# Substitutions in a helical minibinder against a putative integron gene cassette protein

The starting design is an 88-residue minibinder that rests its first and third helices against loops of its target, a putative integron gene cassette protein from bacteria. All structures and effects on binding here are a prediction model's presumably reasonable guesses, not measurements.

Target sequence: MIIPDSSNRRKGHYLGTEIEEKWWKRYRKDKFFARGNGEYWFDDTALYFRRYLTKQPIEIPFAKVIQVKIGKSHAGRWLLGPRVLKLIWEKDGMKLSSGFIVSRNQQQTEAVMADLERLVT

Starting binder sequence: QSEEELFEEAEESLSMSFNIIRIRLRQARRNGLSRSELRRIFIELARKVLGAFSNVISPRLADTIKEEQLEDFEEDLEEEEEEEEEEQ

In silico complex, binder last:
């Protein structure tokens, strides 16, 4: 996986991935379990997120995405300020919900959501 | 069906209760409690919270939620350590 230049990566936080949107049930495979600060980026095919001090990003192909949405909580964490950007997608016959903080600003979060919605099918 | 509807109505409250537990115990960790002490207290508080929802949560489901949330709490402790290192 080629990681783009720093000007194309943005700081974010990964909150983990829920199985079937159940706040208490976490997906644990393929590096999706560990939460943390890192950087995200996307191209025409997928959203990528890499936690700091790790080598490989997690990848969410847009072709698998069912819905993009925004919420106040994810995987048992409740946020007072920033909102959670969620990708609802299918993997291995399961519906998954992967949550990200992409900005502290709600308007910027909505802009990222709109960008992703244009890229998903 | 009726049981699922009651659980859905209580789900937000249950989720917020576990979030409060984690916030309180994270502060306790910063105040010096060991991981083994935090784990034991988490299990005790989780049982109390789940017991308060016993009219809508079967014992089997309660045990499953407790186990999943304990593993998640252990990951939160590791994440906090990593965040502290990044801030230095």
């Amino acid at each position: 996986m080629i990681i783009p230049d720093s000007s194309n990566r943005r700081k974010g936080h990964y909150l983990g991935t829920e199985i079937e949107e159940k706040w208490w049930k976490r997906y644990r495979k393929d590096k999706f379990f560990a939460r943390g600060n890192g950087e995200y980026w996307f191209d025409d095919t997928a959203l990528y997120f890499r936690r700091y001090l790790t080598k490989q990003p997690i990848e969410i192909p847009f072709a698998k995405v069912i819905q993009v949405k925004i919420g106040k909580s994810h995987a048992g964490r409740w946020l007072l300020g920033p909102r959670v950007l969620k990708l609802i997608w299918e993997k291995d016959g399961m519906k998954l919900s992967s949550g990200f903080i992409v900005s502290r600003n709600q308007q910027q979060t909505e802009a990222v959501m709109a960008d992703l919605e244009r890229l998903v099918t | 069906q009726s049981e699922e509807e009651l659980f859905e109505e209580a789900e937000e409250s249950l989720s917020m209760s576990f979030n409060i537990i984690r916030i309180r115990l994270r502060q306790a960790r910063r105040n010096g409690l060991s991981r083994s002490e935090l784990r034991r207290i988490f299990i005790e508080l989780a049982r109390k919270v789940l017991g308060a929802f016993s009219n809508v949560i079967s014992p089997r489901l309660a045990d499953t939620i407790k186990e999943e949330q304990l593993e998640d709490f252990e990951e939160d402790l590791e994440e906090e350590e990593e965040e502290e290192e990044e801030e230095q």

Helix 1 of the binder lies along two target tryptophans, W23 and W78. Helix 3 covers a third, W24, then runs past target arginines R26, R28, R35 and R77, pairing them with acidic side chains. Each mutant is built from the reference, meaning the best design so far, and compared with it. Substitutions always refer to the binder.

## S15E

Binder S15, in helix 1, sits against target W23 and hydrogen-bonds to target W78. Glutamate adds length and a negative charge. Per the model, binding after S15E moves downward relative to the reference.

E15 touches target W23, G76 and W78, but the hydrogen bond is gone. Binder E12 also loses W78, while binder E71 picks up target F33. Serine probably fits this spot better, and it stays.

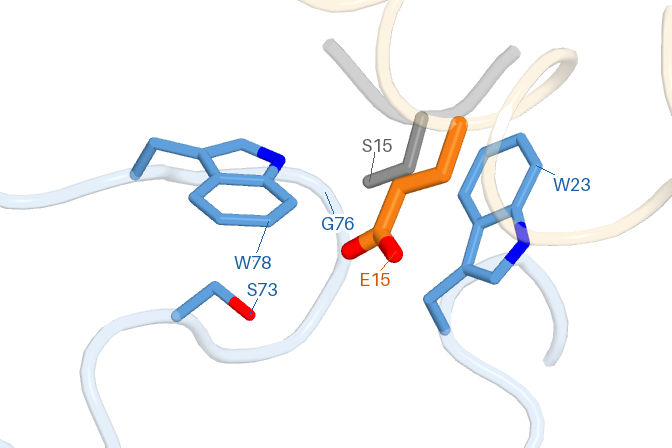
S15E beside target W23, S73, G76 and W78, with the old side chain in gray, the new one in orange and target residues in blue. Throughout, dashed lines are the polar contacts of just the one model drawn; a bond that most other predictions lack is treated as absent in the text.

## I65D+E83Q

In helix 3, binder I65 rests on target W24, while binder E83 only grazes target H13 and N37. Against the target, I65D+E83Q is predicted to make a far worse binder.

The model cannot place this mutant reliably, so its contacts are unknown. The likelier culprit is I65D, since burying a carboxylate against an aromatic ring strips away its water for little return, but the two substitutions are not separated. Neither is kept.

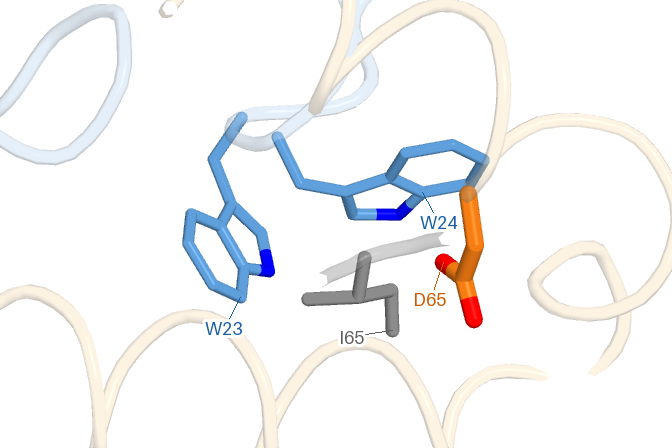
I65D with target W23 and W24, the mutant laid onto the reference pose.

## S15F

Phenylalanine puts a large ring in place of the binder serine that contacts target W23 and hydrogen-bonds to W78. The predicted effect on the binder's hold is a loosening.

No dependable pose emerges. The ring cannot replace the hydroxyl's hydrogen bond and may be too bulky, even with aromatic neighbours. The reference is unchanged.

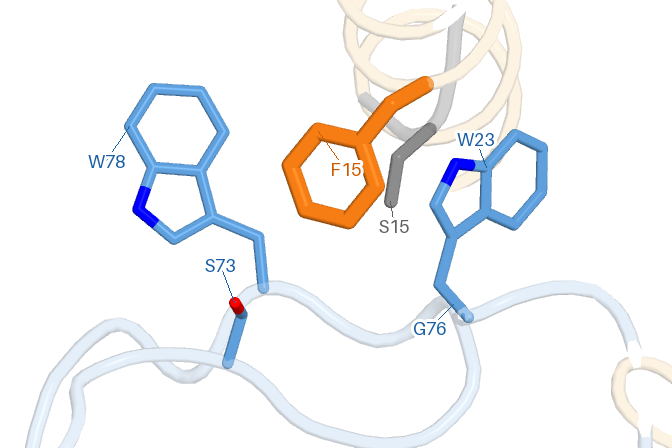
S15F among target W23, S73, G76 and W78.

## E71K

Binder E71, in helix 3, lies against target R28 and forms a salt bridge with it. Lysine reverses the charge. The short version for E71K: likely better binding.

K71 only brushes R28, and the salt bridge is lost, so the contacts do not explain the gain. A salt bridge seen in a model need not be helping. E71K becomes the reference.

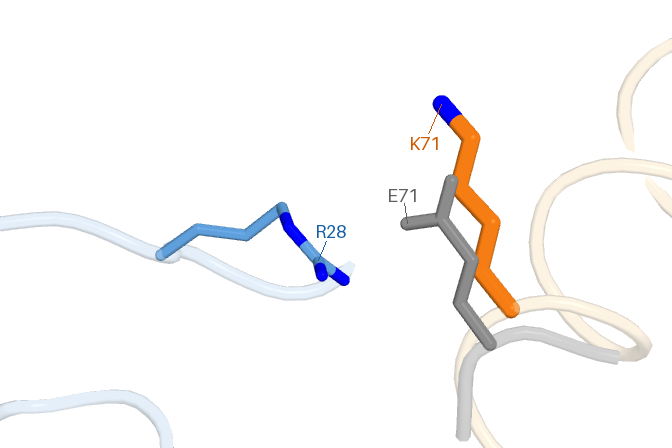
E71K next to target R28.

## S15M

In this reference, binder S15 touches target W23 and W78 and hydrogen-bonds to the latter. Methionine is longer, flexible and nonpolar. So, S15M versus the reference: the mutant is expected to bind more weakly.

M15 reaches target W23, S73 and G76 but gives up W78. Binder N19 loses W78 too, although binder E11 gains contact with W23. The extra length seems to disturb how helix 1 meets W78, and the substitution is dropped.

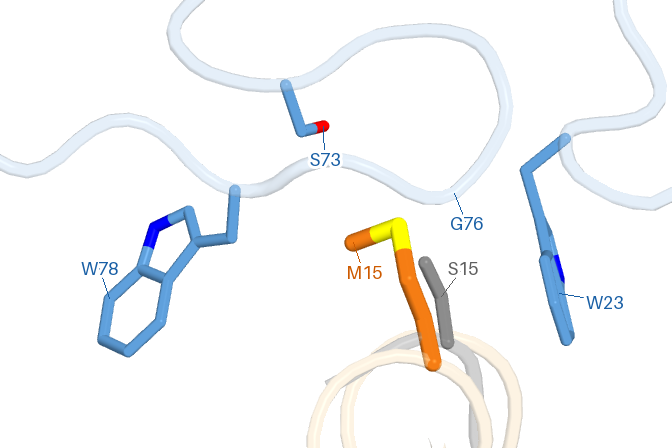
S15M with target W23, S73, G76 and W78.

## N19P+K71M

Binder N19, in helix 1, leans on target W78, and binder K71 is just within reach of target R28. With N19P+K71M, the modelled grip on the target loosens.

The binder adopts a different pose, in which P19 skims target L80 and M71 has no consistent partner. Proline lacks the amide hydrogen that a helix uses for its backbone hydrogen bonds, so it may distort helix 1, though K71M could also contribute. The reference remains E71K.

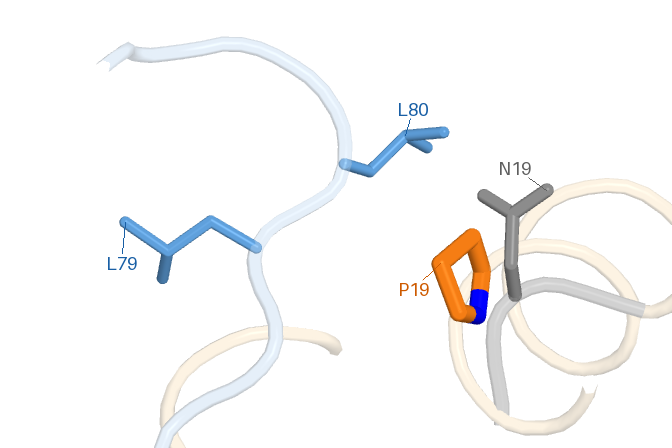
N19P near target L79 and L80, with the old binder laid onto the new pose.

## E12Q+E86D

Binder E12, in helix 1, contacts target W78, and binder E86, near the end of helix 3, grazes target L53. Per the model, binding after E12Q+E86D moves neither up nor down to any clear degree.

Q12 keeps the W78 contact, and D86 makes no lasting one. Glutamine is about the size of glutamate, which suggests that position 12 can do its job without a negative charge. The pair is not carried forward.

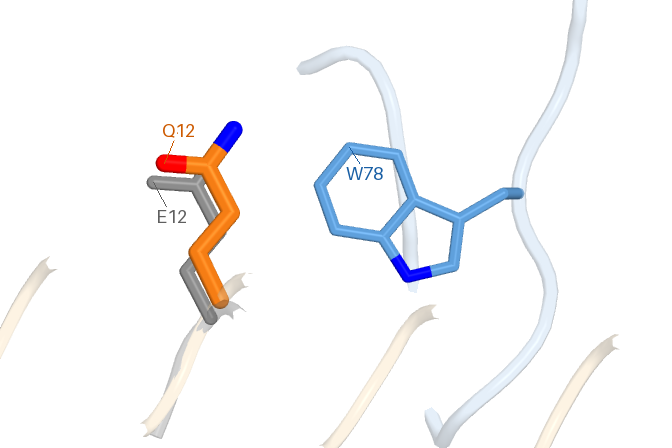
E12Q against target W78.

## L14Y+D76E

Binder L14, in helix 1, rests on target W23, and binder D76, in helix 3, forms salt bridges with target R35 and R77. Both replacements are larger. L14Y+D76E makes for a worse binder in the prediction.

Y14 still meets W23, but E76 pairs only with R77, and the pose shifts. Binder E4 gains target W24, and binder F7 gains packing and a backbone hydrogen bond with W23. Meanwhile, binder S15 and F18 leave W23, and S15 loses its hydrogen bond to target W78. Either substitution could be pushing the helices out of position, and neither is kept.

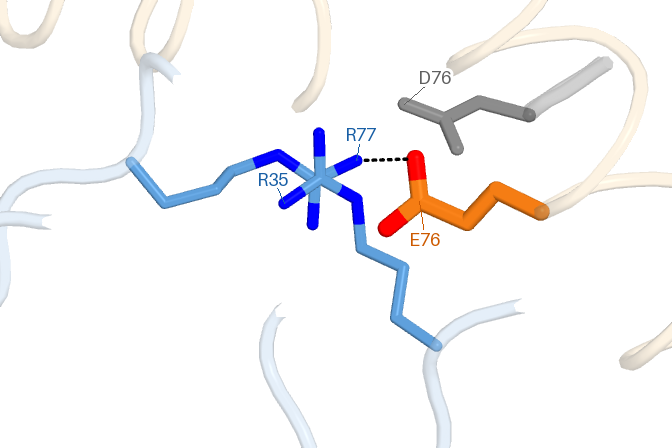
D76E with target R35 and R77.

## D76S

Here a small, neutral serine replaces the binder aspartate that bridges target R35 and R77. The computed hold on the target is far looser.

S76 scarcely reaches R77, the pose shifts, and binder Q69 comes away from target W24. Because this substitution is made alone, it suggests that the two salt bridges help anchor helix 3. D76 stays.

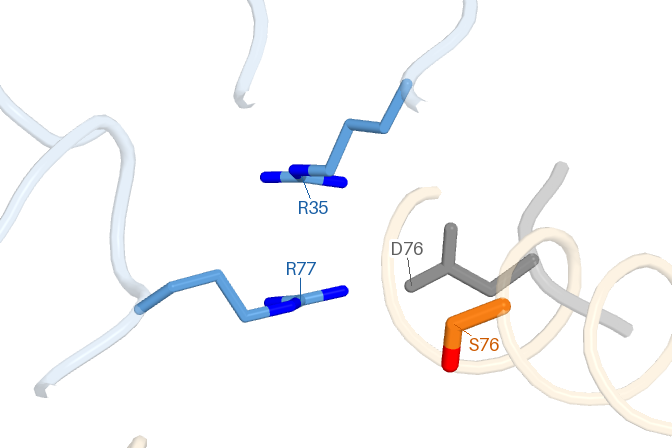
D76S with target R35 and R77.

## E12K

Binder E12, which lies against target W78, becomes positively charged. In short, E12K likely means much worse binding.

K12 still touches W78, yet binder T64 and Q69, over on helix 3, both lose target W24. Since neutral glutamine appears tolerated here, the trouble may be a positive charge facing an arginine-rich surface, though the contacts show no direct repulsion. The reference stands.

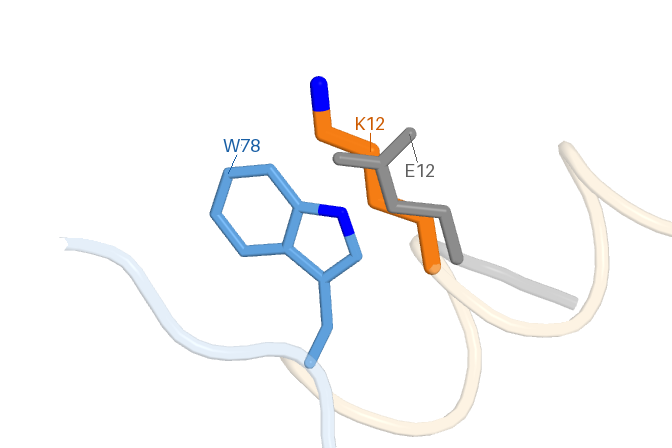
E12K beside target W78, with the old binder laid onto the new pose.

## D76A

Alanine leaves only a methyl group where binder D76 pairs with target R35 and R77. Set against the reference, D76A is predicted to bind far more weakly.

The model finds no trustworthy placement for the binder. As with serine, losing the carboxylate is the probable cause, and the mutant is discarded.

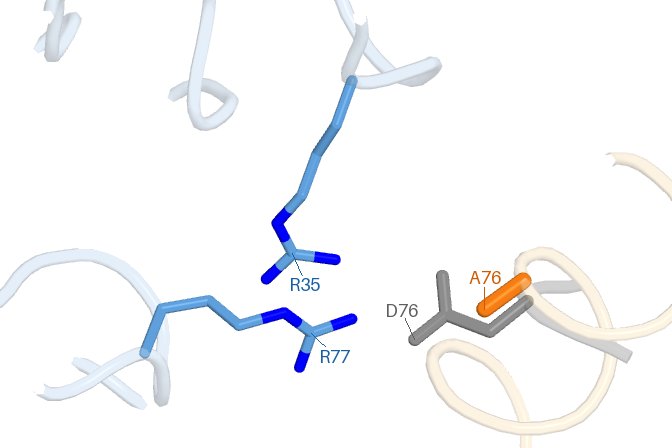
D76A with target R35 and R77.

## E11L

Binder E11, in helix 1, makes only glancing contact with target W23 and W24 in the reference. Leucine swaps its charge for a branched hydrocarbon. The predicted grip of E11L on the target tightens.

L11 settles against W24, and its backbone hydrogen-bonds to W23. Binder N19 gains a hydrogen bond to the backbone of target W78, while binder T64 loses W24. A nonpolar side chain plausibly suits the tryptophan rings better and lets helix 1 sit closer. The reference is now E11L+E71K.

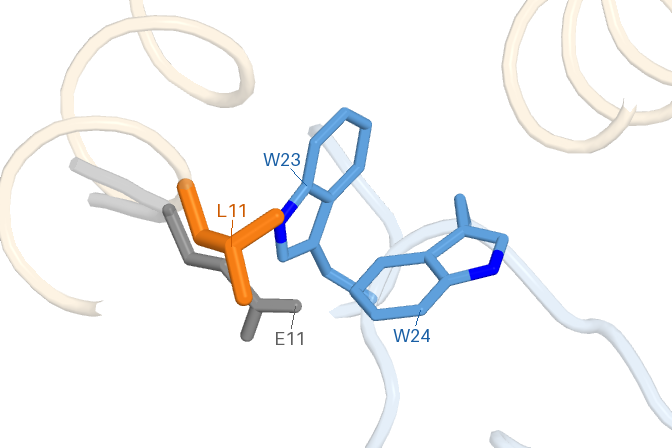
E11L beside target W23 and W24.

## M16S+D76Q

Binder M16, in helix 1, contacts target W78, and binder D76 holds its salt bridges to target R35 and R77. According to the model, binding after M16S+D76Q moves downward.

S16 still touches W78, but Q76 only brushes R77. The lost salt bridges fit the other results at position 76, although the smaller side chain at 16 may also play a part. Both substitutions are left behind.

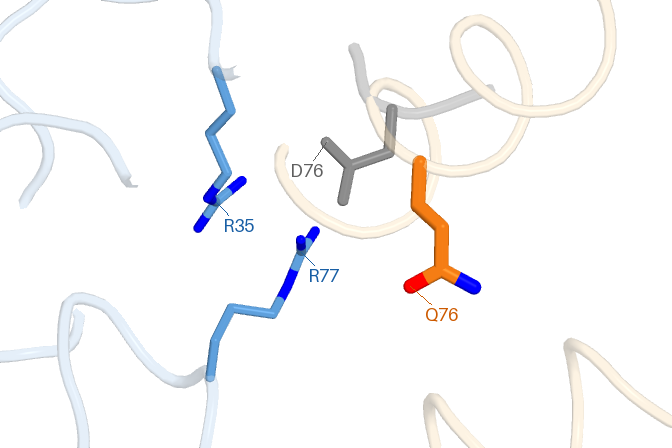
D76Q with target R35 and R77.

## L61F+K71F

Two helix 3 residues become phenylalanine: L61, which touches target W24, and K71, which now lies along target R28. Against the target, L61F+K71F is expected to make a far worse binder.

The pose is too uncertain to read contacts from. Either ring might crowd the interface, and the blame cannot be assigned. The reference does not change.

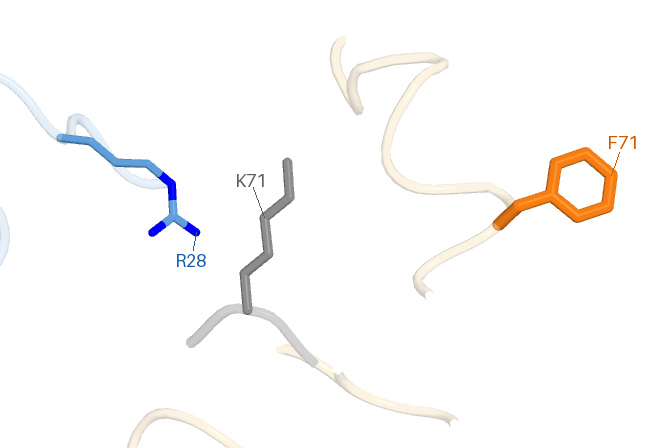
K71F near target R28, the mutant laid onto the reference pose.

## Q69T+E86A

In helix 3, binder Q69 contacts target W23, and binder E86 just reaches target L53. Both side chains get shorter. The modelled effect of Q69T+E86A is a tighter hold.

T69 keeps the W23 contact, and A86 has no stable partner, so the contacts offer little explanation. Compact threonine may fit well beside the tryptophan, or alanine may steady the helix. Both are carried forward, making the reference E11L+Q69T+E71K+E86A.

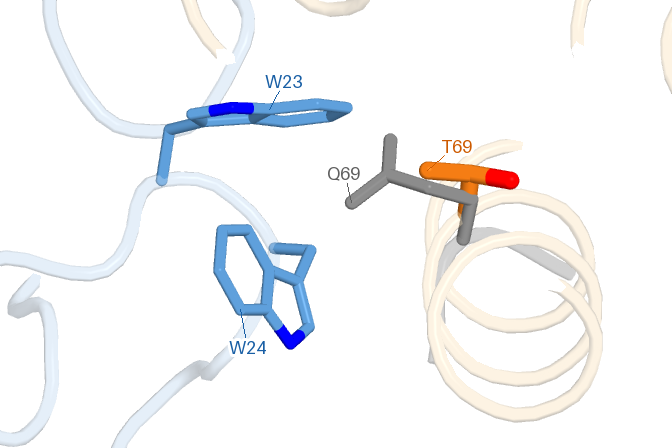
Q69T beside target W23 and W24.

## L11E+N19S

Binder L11 rests on target W24 and makes a backbone hydrogen bond to target W23, while binder N19 touches target R77 and W78. The short version for L11E+N19S: likely worse binding.

E11 again only skims the two tryptophans. S19 contacts W78 and hydrogen-bonds to its backbone, binder T64 regains W24, and binder E68 adds a backbone hydrogen bond to target R28. These gains apparently do not make up for losing leucine, which agrees with the E11L result, although N19S is not tested alone. The reference is retained.

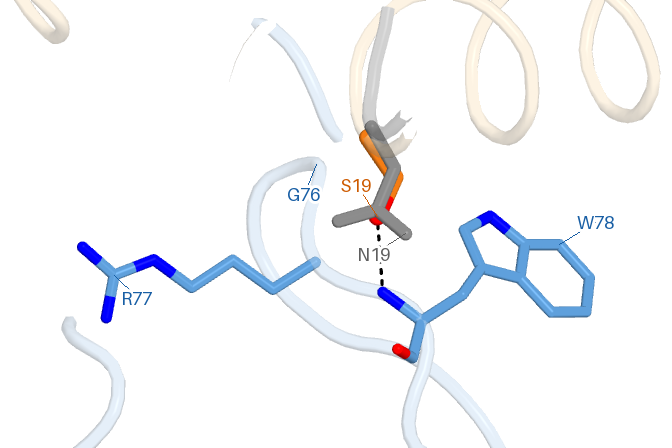
N19S with target G76, R77 and W78.

## S15M on the updated reference

Binder S15 still touches target W23 and W78, with a hydrogen bond to W78. Methionine now enters a design that also carries L11, T69 and A86. Compared with this reference, S15M is predicted to bind more weakly.

As before, M15 meets target W23, S73 and G76 and leaves W78. This time binder E12 loses W78 as well. The same outcome in two backgrounds suggests a local preference for serine, which stays.

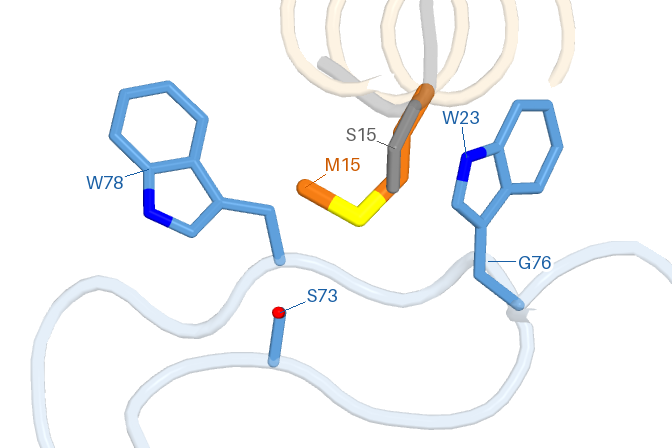
S15M among target W23, S73, G76 and W78.

## The final design

The best design overall is E11L+Q69T+E71K+E86A. It is predicted to bind far better than the starting design, and the model is confident in its interface.

Final binder sequence: QSEEELFEEALESLSMSFNIIRIRLRQARRNGLSRSELRRIFIELARKVLGAFSNVISPRLADTIKEETLKDFEEDLEEEEEEEEAEQ

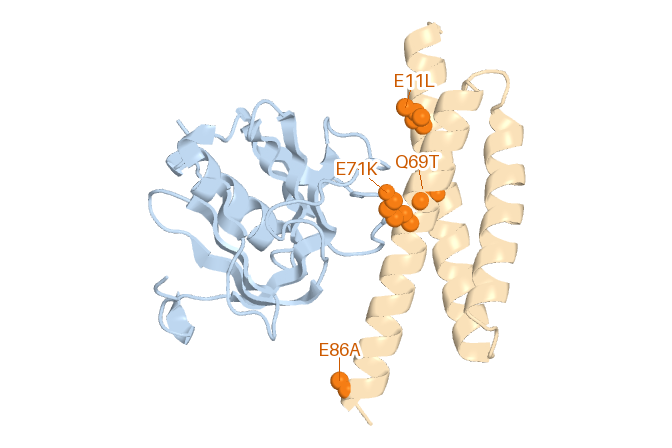
The whole final complex, with the target in pale blue, the binder in pale orange and the side chains that differ from the start as orange spheres.

## What this target wants from a binder

The predictions favor largely nonpolar cover for target W23 and W24, supplied by binder L11, L14, F18, L61 and I65, with E68 and T69 alongside. Leucine at 11 has the most direct support, since it improves on glutamate when changed alone. Aspartate at 65 and phenylalanine at 61 look risky, though each is seen only with a second substitution.

Around target W78, which binder E12, M16 and N19 help enclose, the predictions favor a small hydrogen-bonding serine at 15 over glutamate, phenylalanine or methionine. Position 12 appears to accept glutamate or glutamine but strongly disfavors lysine. Proline at 19 is probably best avoided.

Facing target R26, R35 and R77, the favored design keeps aspartates at binder positions 72 and 76. D72 is never varied, but every mutant that replaces D76 has weaker predicted binding, including one that keeps the charge while also changing L14. Charge pairing is not favored everywhere, however: beside target R28, the model prefers lysine to glutamate at binder position 71, so each salt bridge is worth testing on its own.